# Editing a minibinder against a Dyadobacter guanylyltransferase

The target was a probable molybdenum cofactor guanylyltransferase from Dyadobacter.

Target sequence: MKKELYGLVICGGKSTRMGTDKSLIDYHGKPQCYYVYEMLEWICDKVFISCNSSQATGITGPYATLTDLPQYENIGPMAALLTAFNYYPHHDFLIAGCDYPYITTKDLKEFYRSVDQEKIASTFYNHQSAVYEPLLGWYSQKSKNEILHMYDNNEFSLQHFLKENGAGKYEAPRPKNVVSVDTPEDCQLAKESIIRKIHF

Starting minibinder: SNEGLEGLSPEEREDVLIERLRHRLAEVKREVKAARPGAPYTADQRARVRKAFREIMGKDLTDEEVDEALDDMRSN

The predicted pose of the binder on its target:
Amino acid sequence: MKKELYGLVICGGKSTRMGTDKSLIDYHGKPQCYYVYEMLEWICDKVFISCNSSQATGITGPYATLTDLPQYENIGPMAALLTAFNYYPHHDFLIAGCDYPYITTKDLKEFYRSVDQEKIASTFYNHQSAVYEPLLGWYSQKSKNEILHMYDNNEFSLQHFLKENGAGKYEAPRPKNVVSVDTPEDCQLAKESIIRKIHF
Amino acid sequence: SNEGLEGLSPEEREDVLIERLRHRLAEVKREVKAARPGAPYTADQRARVRKAFREIMGKDLTDEEVDEALDDMRSN
């Protein structure tokens, strides 16, 4: 019997600038969170957009949502995983943030095929900076109790979780696709680049 | 359209077109996954698949190829 895989789109939280919700930026002809949702649908058996209640009211169409549980407010993207595991404690999650406008379905499929299912989690990994990409990764159901333990101890860093638990490190074969956008200037450049369909 | 395909290898070009096709067919994929196992495909679903391949890949699918594409969407 095939093990079900769920997908989780991570929207930005309170840290977004006023009027600039990165999950809603239109790089590809629709809000980024919808675009990422569609990529995950080609890999996962079920997909959710993880968001706060304010964002949830603005999501329309066929896109299922998981609204952050109240006890997990203001802890960053860990809220998304804790909420997902609260509703679905026996599922693994493939998660993707909205800050990666260049990532493709092929990138995510190849990543998932590479995952060592014995690991607690695996993510894309930048070997030059020696950091995981916590919001491009796979989190097994075994992650639930360890992440909850960290939460109970007021530790909210997914980077710390991944390091301390020996998470798998995936080196992307197309590293240009894994570039995150962190500033308004980066977002504008990515938007212009993608609108032009990758100018050479 | 061919915008954004300049300077790509044949393999890179195909990857871009397949990515575009996936997003174009997202709604059809949702429909066939939600249907009960073995439900026949509708004429509208077939037409949307045929149109997407023609417009994005420049390919006119046979009836059998349309069904194969829909079968792949249902099982993935």

All structures and binding effects here were computed rather than measured, so they may be mistaken.

## E3Q and H23W

With E3Q and H23W, predicted binding suffered badly. The binder's loop residue E3 had rested against target K197, while H23, on helix 1, lay against target Y35, E38 and M39 and hydrogen-bonded to E38. The mutant could not be placed reliably. Tryptophan may have crowded that patch, but the two effects could not be separated.

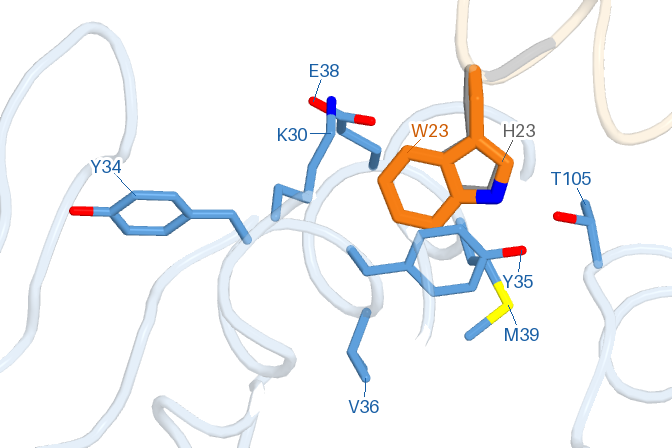
H23W laid onto the earlier pose near target Y35, E38 and M39, with the old side chain gray, the new one orange and target residues blue. Only one of the repeated predictions is pictured each time, with dashes for its possible hydrogen bonds; the discussion ignores those that don't recur across predictions.

## H23M

The outcome of H23M was a much less stable modelled complex, with no dependable pose. Methionine cannot replace histidine's hydrogen bond to target E38, which suggests that the starting design relied on that bond.

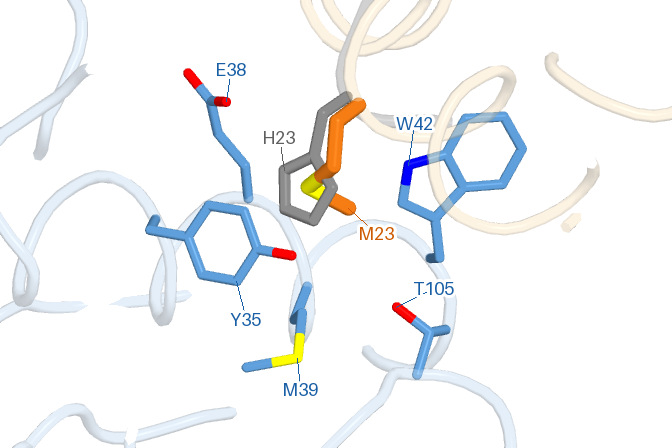
H23M beside target Y35, E38 and M39.

## E19Q

For E19Q, the prediction was far weaker binding than the running best. Binder E19, on helix 1, had nestled against target T104 and T105, hydrogen-bonding to both the side chain and backbone of T105. Glutamine is similar in shape yet gave no clear pose, so this site probably favored a charged hydrogen-bond acceptor.

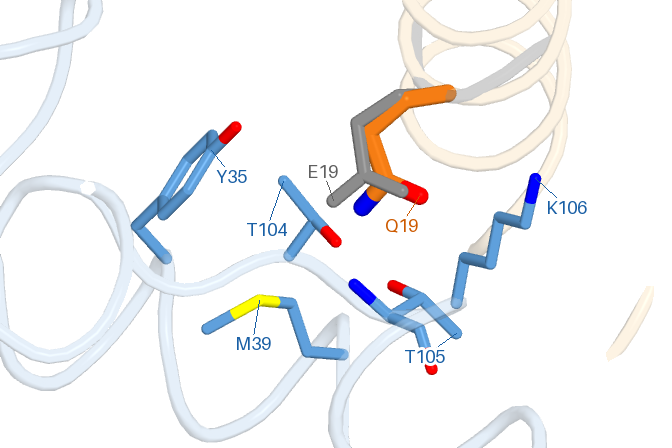
E19Q on the earlier pose, near target T104 and T105.

## D15Y and E19W

As for D15Y with E19W, predicted binding fell sharply and the binder's placement became uncertain. Binder D15, on helix 1, had formed a salt bridge with target K106. Aromatic rings could reproduce neither that bridge nor glutamate's bonding to target T105, and either loss may have been responsible.

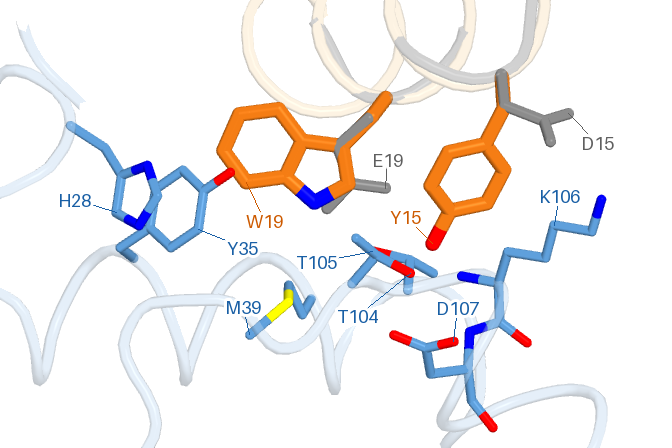
D15Y and E19W on the earlier pose, near target T104, T105 and K106.

## E3A and E19Q

E3A with E19Q was predicted to destabilize the complex greatly, leaving no trustworthy pose. Alanine shortened the side chain that had met target K197, but E19Q alone had already been enough for a loss like this.

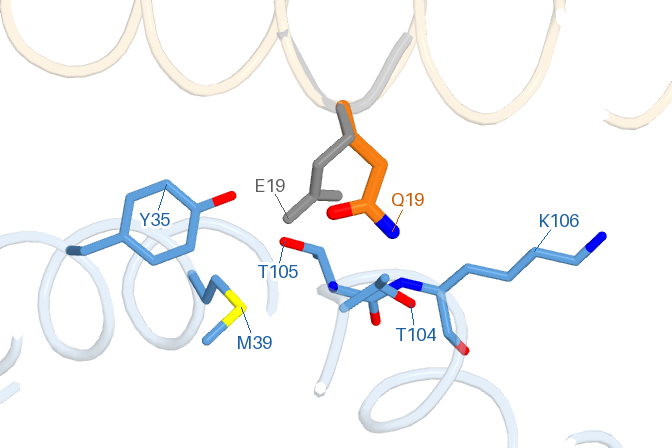
E19Q overlaid on the earlier pose beside target T104, T105 and K106.

## E6N and E19I

The computed call on E6N with E19I was much weaker binding than the running best, without a settled pose. The binder's loop residue E6 had no lasting target contact. Suspicion therefore fell on the isoleucine, whose side chain cannot hydrogen-bond to target T105.

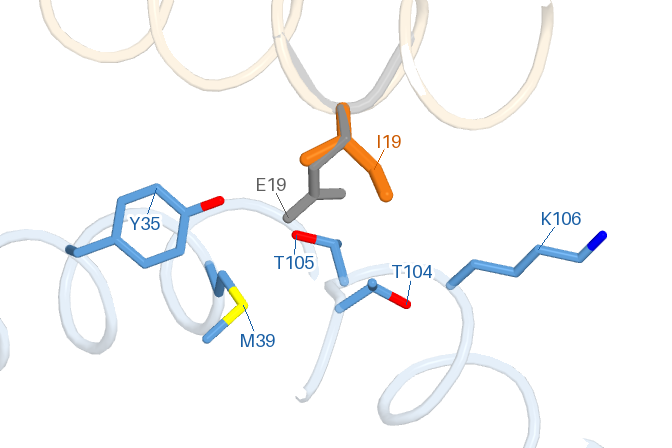
E19I on the earlier pose, near target Y35, T104 and T105.

## G4Q and D15M

With G4Q and D15M, modelled binding suffered heavily and no reliable pose emerged. The binder's loop residue G4 had only grazed target R196, K197 and I198. Losing the salt bridge to target K106 was a plausible cause, though replacing glycine may also have restricted the loop.

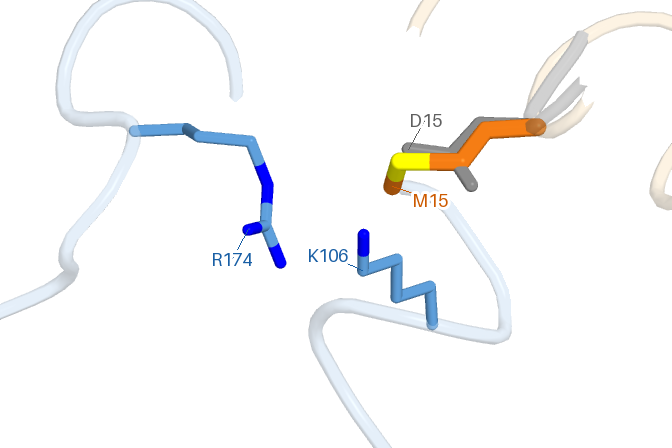
D15M on the earlier pose, near target K106 and R174.

## D15E

The predicted outcome of D15E was a less stable complex. Glutamate kept both the packing and the salt bridge with target K106, so the contacts did not explain the loss. The longer, more flexible side chain may have been costlier to hold in place.

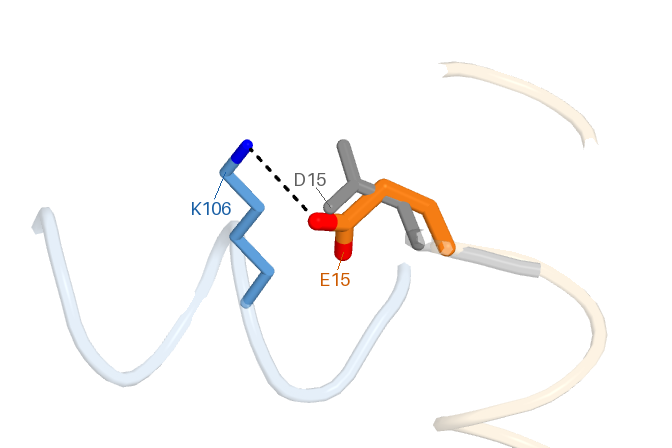
D15E beside target K106.

## E6I and R30Y

For E6I with R30Y, expected binding was far below the running best, and the pose was unresolved. Binder R30, on helix 1, had touched target P62 and formed a salt bridge with target E41. Since binder E6 had no steady partner, losing arginine's charge was the likelier cause.

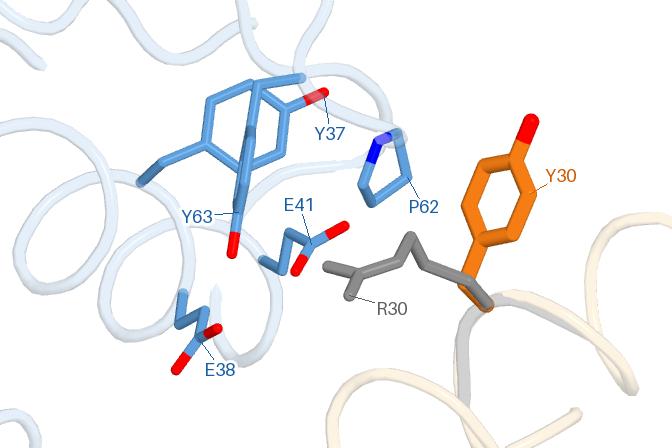
R30Y on the earlier pose, near target E38, E41 and P62.

## E3L and E27P

With E3L and E27P, predicted binding improved. Where binder E3 had leaned on target K197, leucine only brushed R196, K197 and H199. Binder position 27, on helix 1, made no steady target contact before or after, and proline usually strains a helix. The contacts did not explain the gain, and neither edit could be credited alone. Both were carried forward in the new running best.

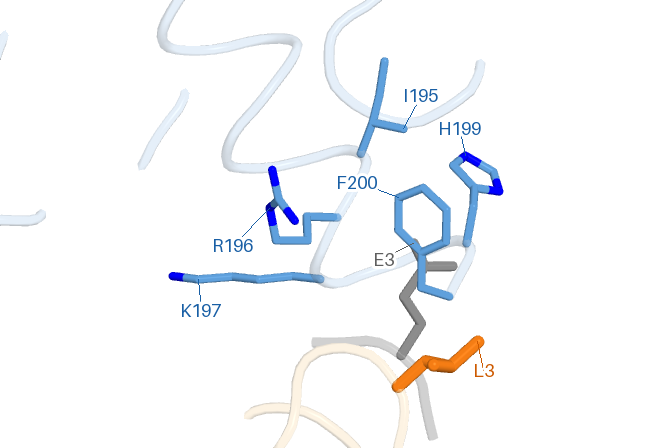
E3L near target R196, K197 and H199.

## E19I and R22N

E19I with R22N strongly destabilized the modelled complex, leaving no credible pose. Binder R22, on helix 1, had lain against target W42 and T105, with a backbone hydrogen bond to W42. Asparagine offered less packing surface, and isoleucine again removed the carboxylate that held target T105. Either could have hurt.

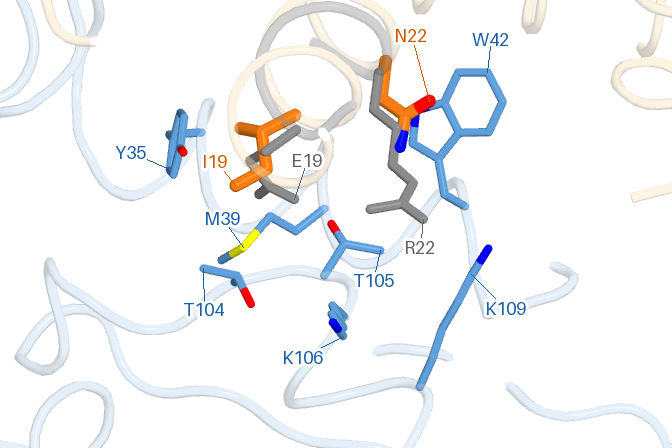
E19I and R22N near target W42, T104, T105 and K109.

## R22Y and A26L

The prediction for R22Y with A26L was stronger binding than the running best. Arginine had put a positive charge close to target K109. Tyrosine packed against that lysine instead, while keeping the contacts with target W42 and T105 and the backbone hydrogen bond. One helical turn along, alanine had reached only target E38, whereas leucine also covered E41 and W42. Less repulsion and fuller packing may both have helped.

Elsewhere, binder E12 and K33 gained salt bridges to target K176 and D45, respectively. Binder H23 lost its hydrogen bond and packing with target E38, and binder R30 lost its packing with target E41. This mutant became the running best.

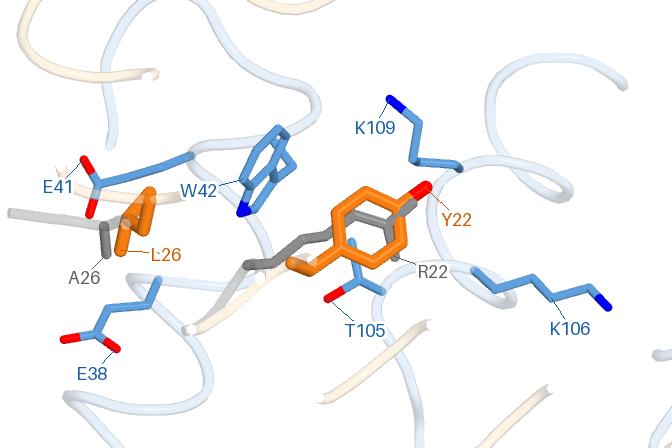
R22Y and A26L near target E38, E41, W42 and K109.

## R30Y

As for R30Y alone, predicted binding suffered greatly. Tyrosine lay against target E41 and hydrogen-bonded to it, but the salt bridge was gone. Other contacts shifted: binder E11 gained a bridge to target K106, for example, while binder K33 lost its bridge to target D45. A neutral hydrogen bond seemed a poor substitute for positive charge beside this acidic patch.

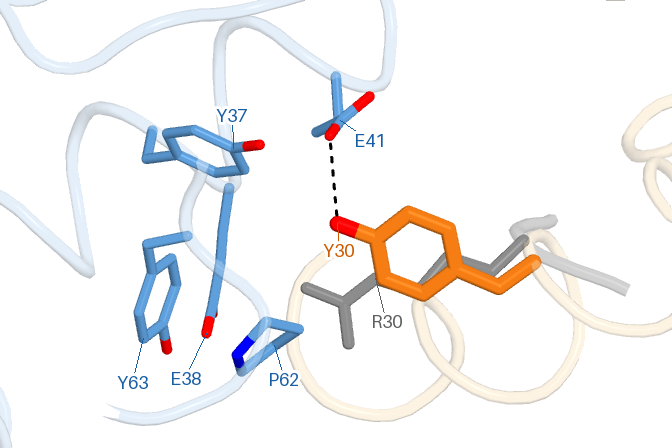
R30Y beside target E38, E41 and P62.

## L3H and K33G

L3H with K33G left the complex's predicted stability about unchanged. Binder L3 by now rested on target F200, whereas histidine only skimmed target R196 and K197. Glycine at binder position 33, on helix 1, removed the salt bridge to target D45 but also a like-charge encounter with target K2, so those effects may have cancelled. Neither edit was kept.

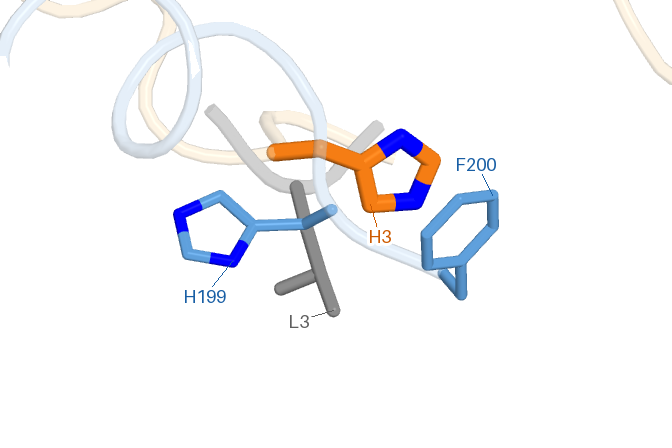
L3H near target H199 and F200.

## K29T and R30D

For K29T with R30D, computed binding was far weaker than the running best, with no convincing placement. Binder K29, on helix 1, had stretched across target E41 and W42, a reach that threonine lacks. Aspartate at binder position 30 probably turned attraction to target E41 into repulsion.

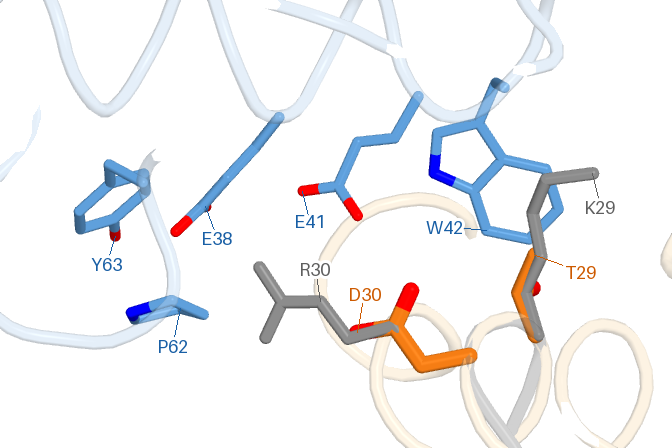
K29T and R30D on the earlier pose, near target E38, E41 and W42.

## L3D and K29E

With L3D and K29E, predicted binding dropped steeply. Aspartate gave up leucine's packing against target F200 for a faint touch on H199. Binder E29 still met target W42 but no longer E41, and binder K33 lost its bridge to target D45. Repulsion from the acidic patch was a reasonable explanation, though the loop edit may have contributed.

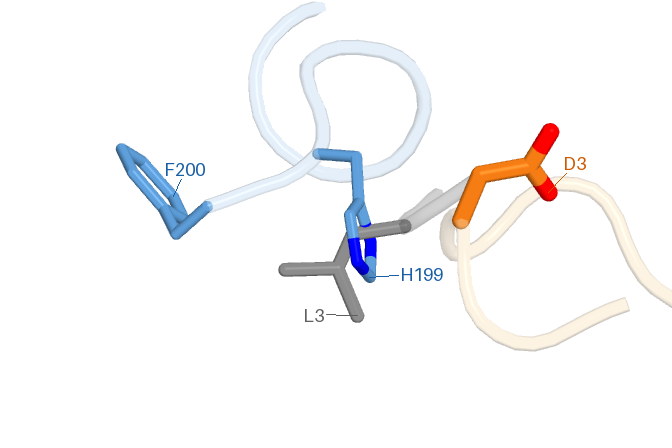
L3D near target H199 and F200.

## H23M

On the current running best, H23M was predicted to stabilize the complex. Binder H23 now touched and hydrogen-bonded to target Y35 alone, while methionine spread across Y35, E38 and M39. The edit was carried forward.

The same edit had fared very poorly in the starting design. One reading is that histidine's bond to target E38 had mattered there, but once R22Y and A26L were in place that bond was already gone, and broader packing was the better trade.

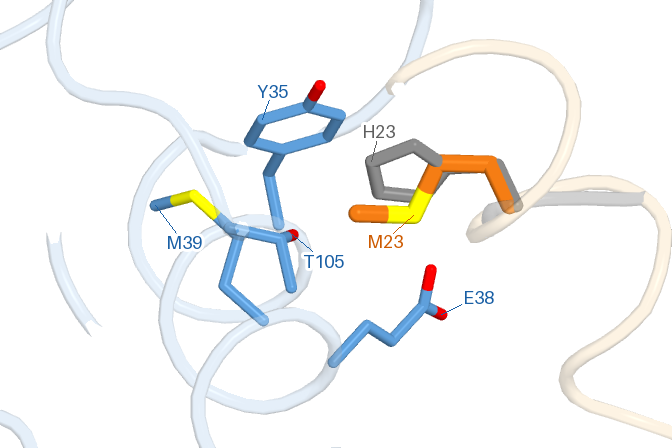
H23M among target Y35, E38, M39 and T105.

## R20I

The computed call on R20I was binding about level with the running best. Binder R20, on helix 1, had hydrogen-bonded to the backbone of target K197 and rested against target F200. Isoleucine kept only the F200 contact, suggesting that the hydrogen bond added little. The edit was not kept.

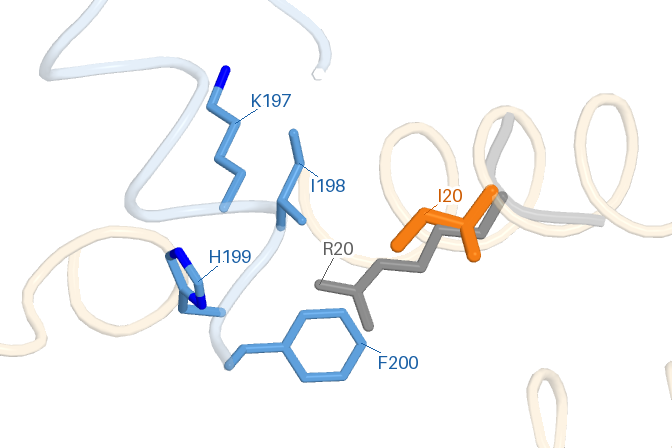
R20I near target K197 and F200.

## The design with E3L, R22Y, H23M, A26L and E27P

The best design overall carried these five edits. It was predicted to bind far better than the start, with a confidently modelled interface.

Final sequence: SNLGLEGLSPEEREDVLIERLYMRLLPVKREVKAARPGAPYTADQRARVRKAFREIMGKDLTDEEVDEALDDMRSN

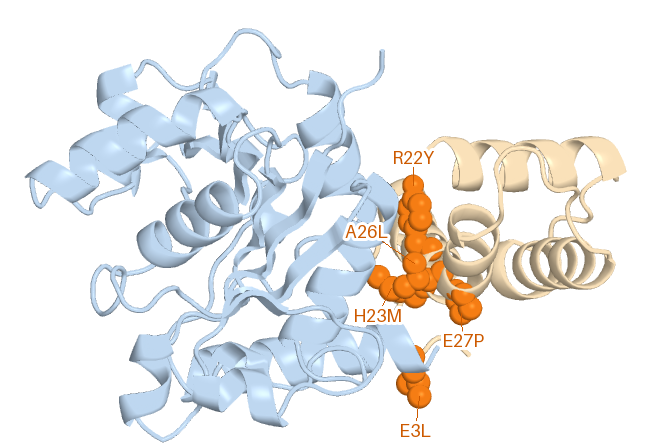
The final complex, with the target pale blue, the binder pale orange and side chains that differ from the start as orange spheres.

## What this target wants from a binder

The predictions favored an interface carried by binder helix 1, with an acidic stretch, a largely nonpolar middle and a basic stretch. In the acidic stretch, they favored glutamate at 19 for hydrogen bonds to target T105 and Y35, and aspartate at 15 for the salt bridge to target K106. Even the conservative E19Q and D15E were unfavorable.

In the middle, they favored tyrosine at binder position 22 together with leucine at 26, joining binder L25, K29 and M73 around target W42. Methionine at 23 suited target Y35, E38 and M39, but only in the design that already carried the other retained edits.

In the basic stretch, they favored arginine at binder position 30, which ended up bridging target E38 and E41, and, less certainly, lysine at 29. Binder positions 3, 20 and 33 tolerated some change. The changes to avoid, by these predictions, were removing the carboxylates at 15 and 19, removing the positive charge at 30, and placing acidic side chains opposite target E41.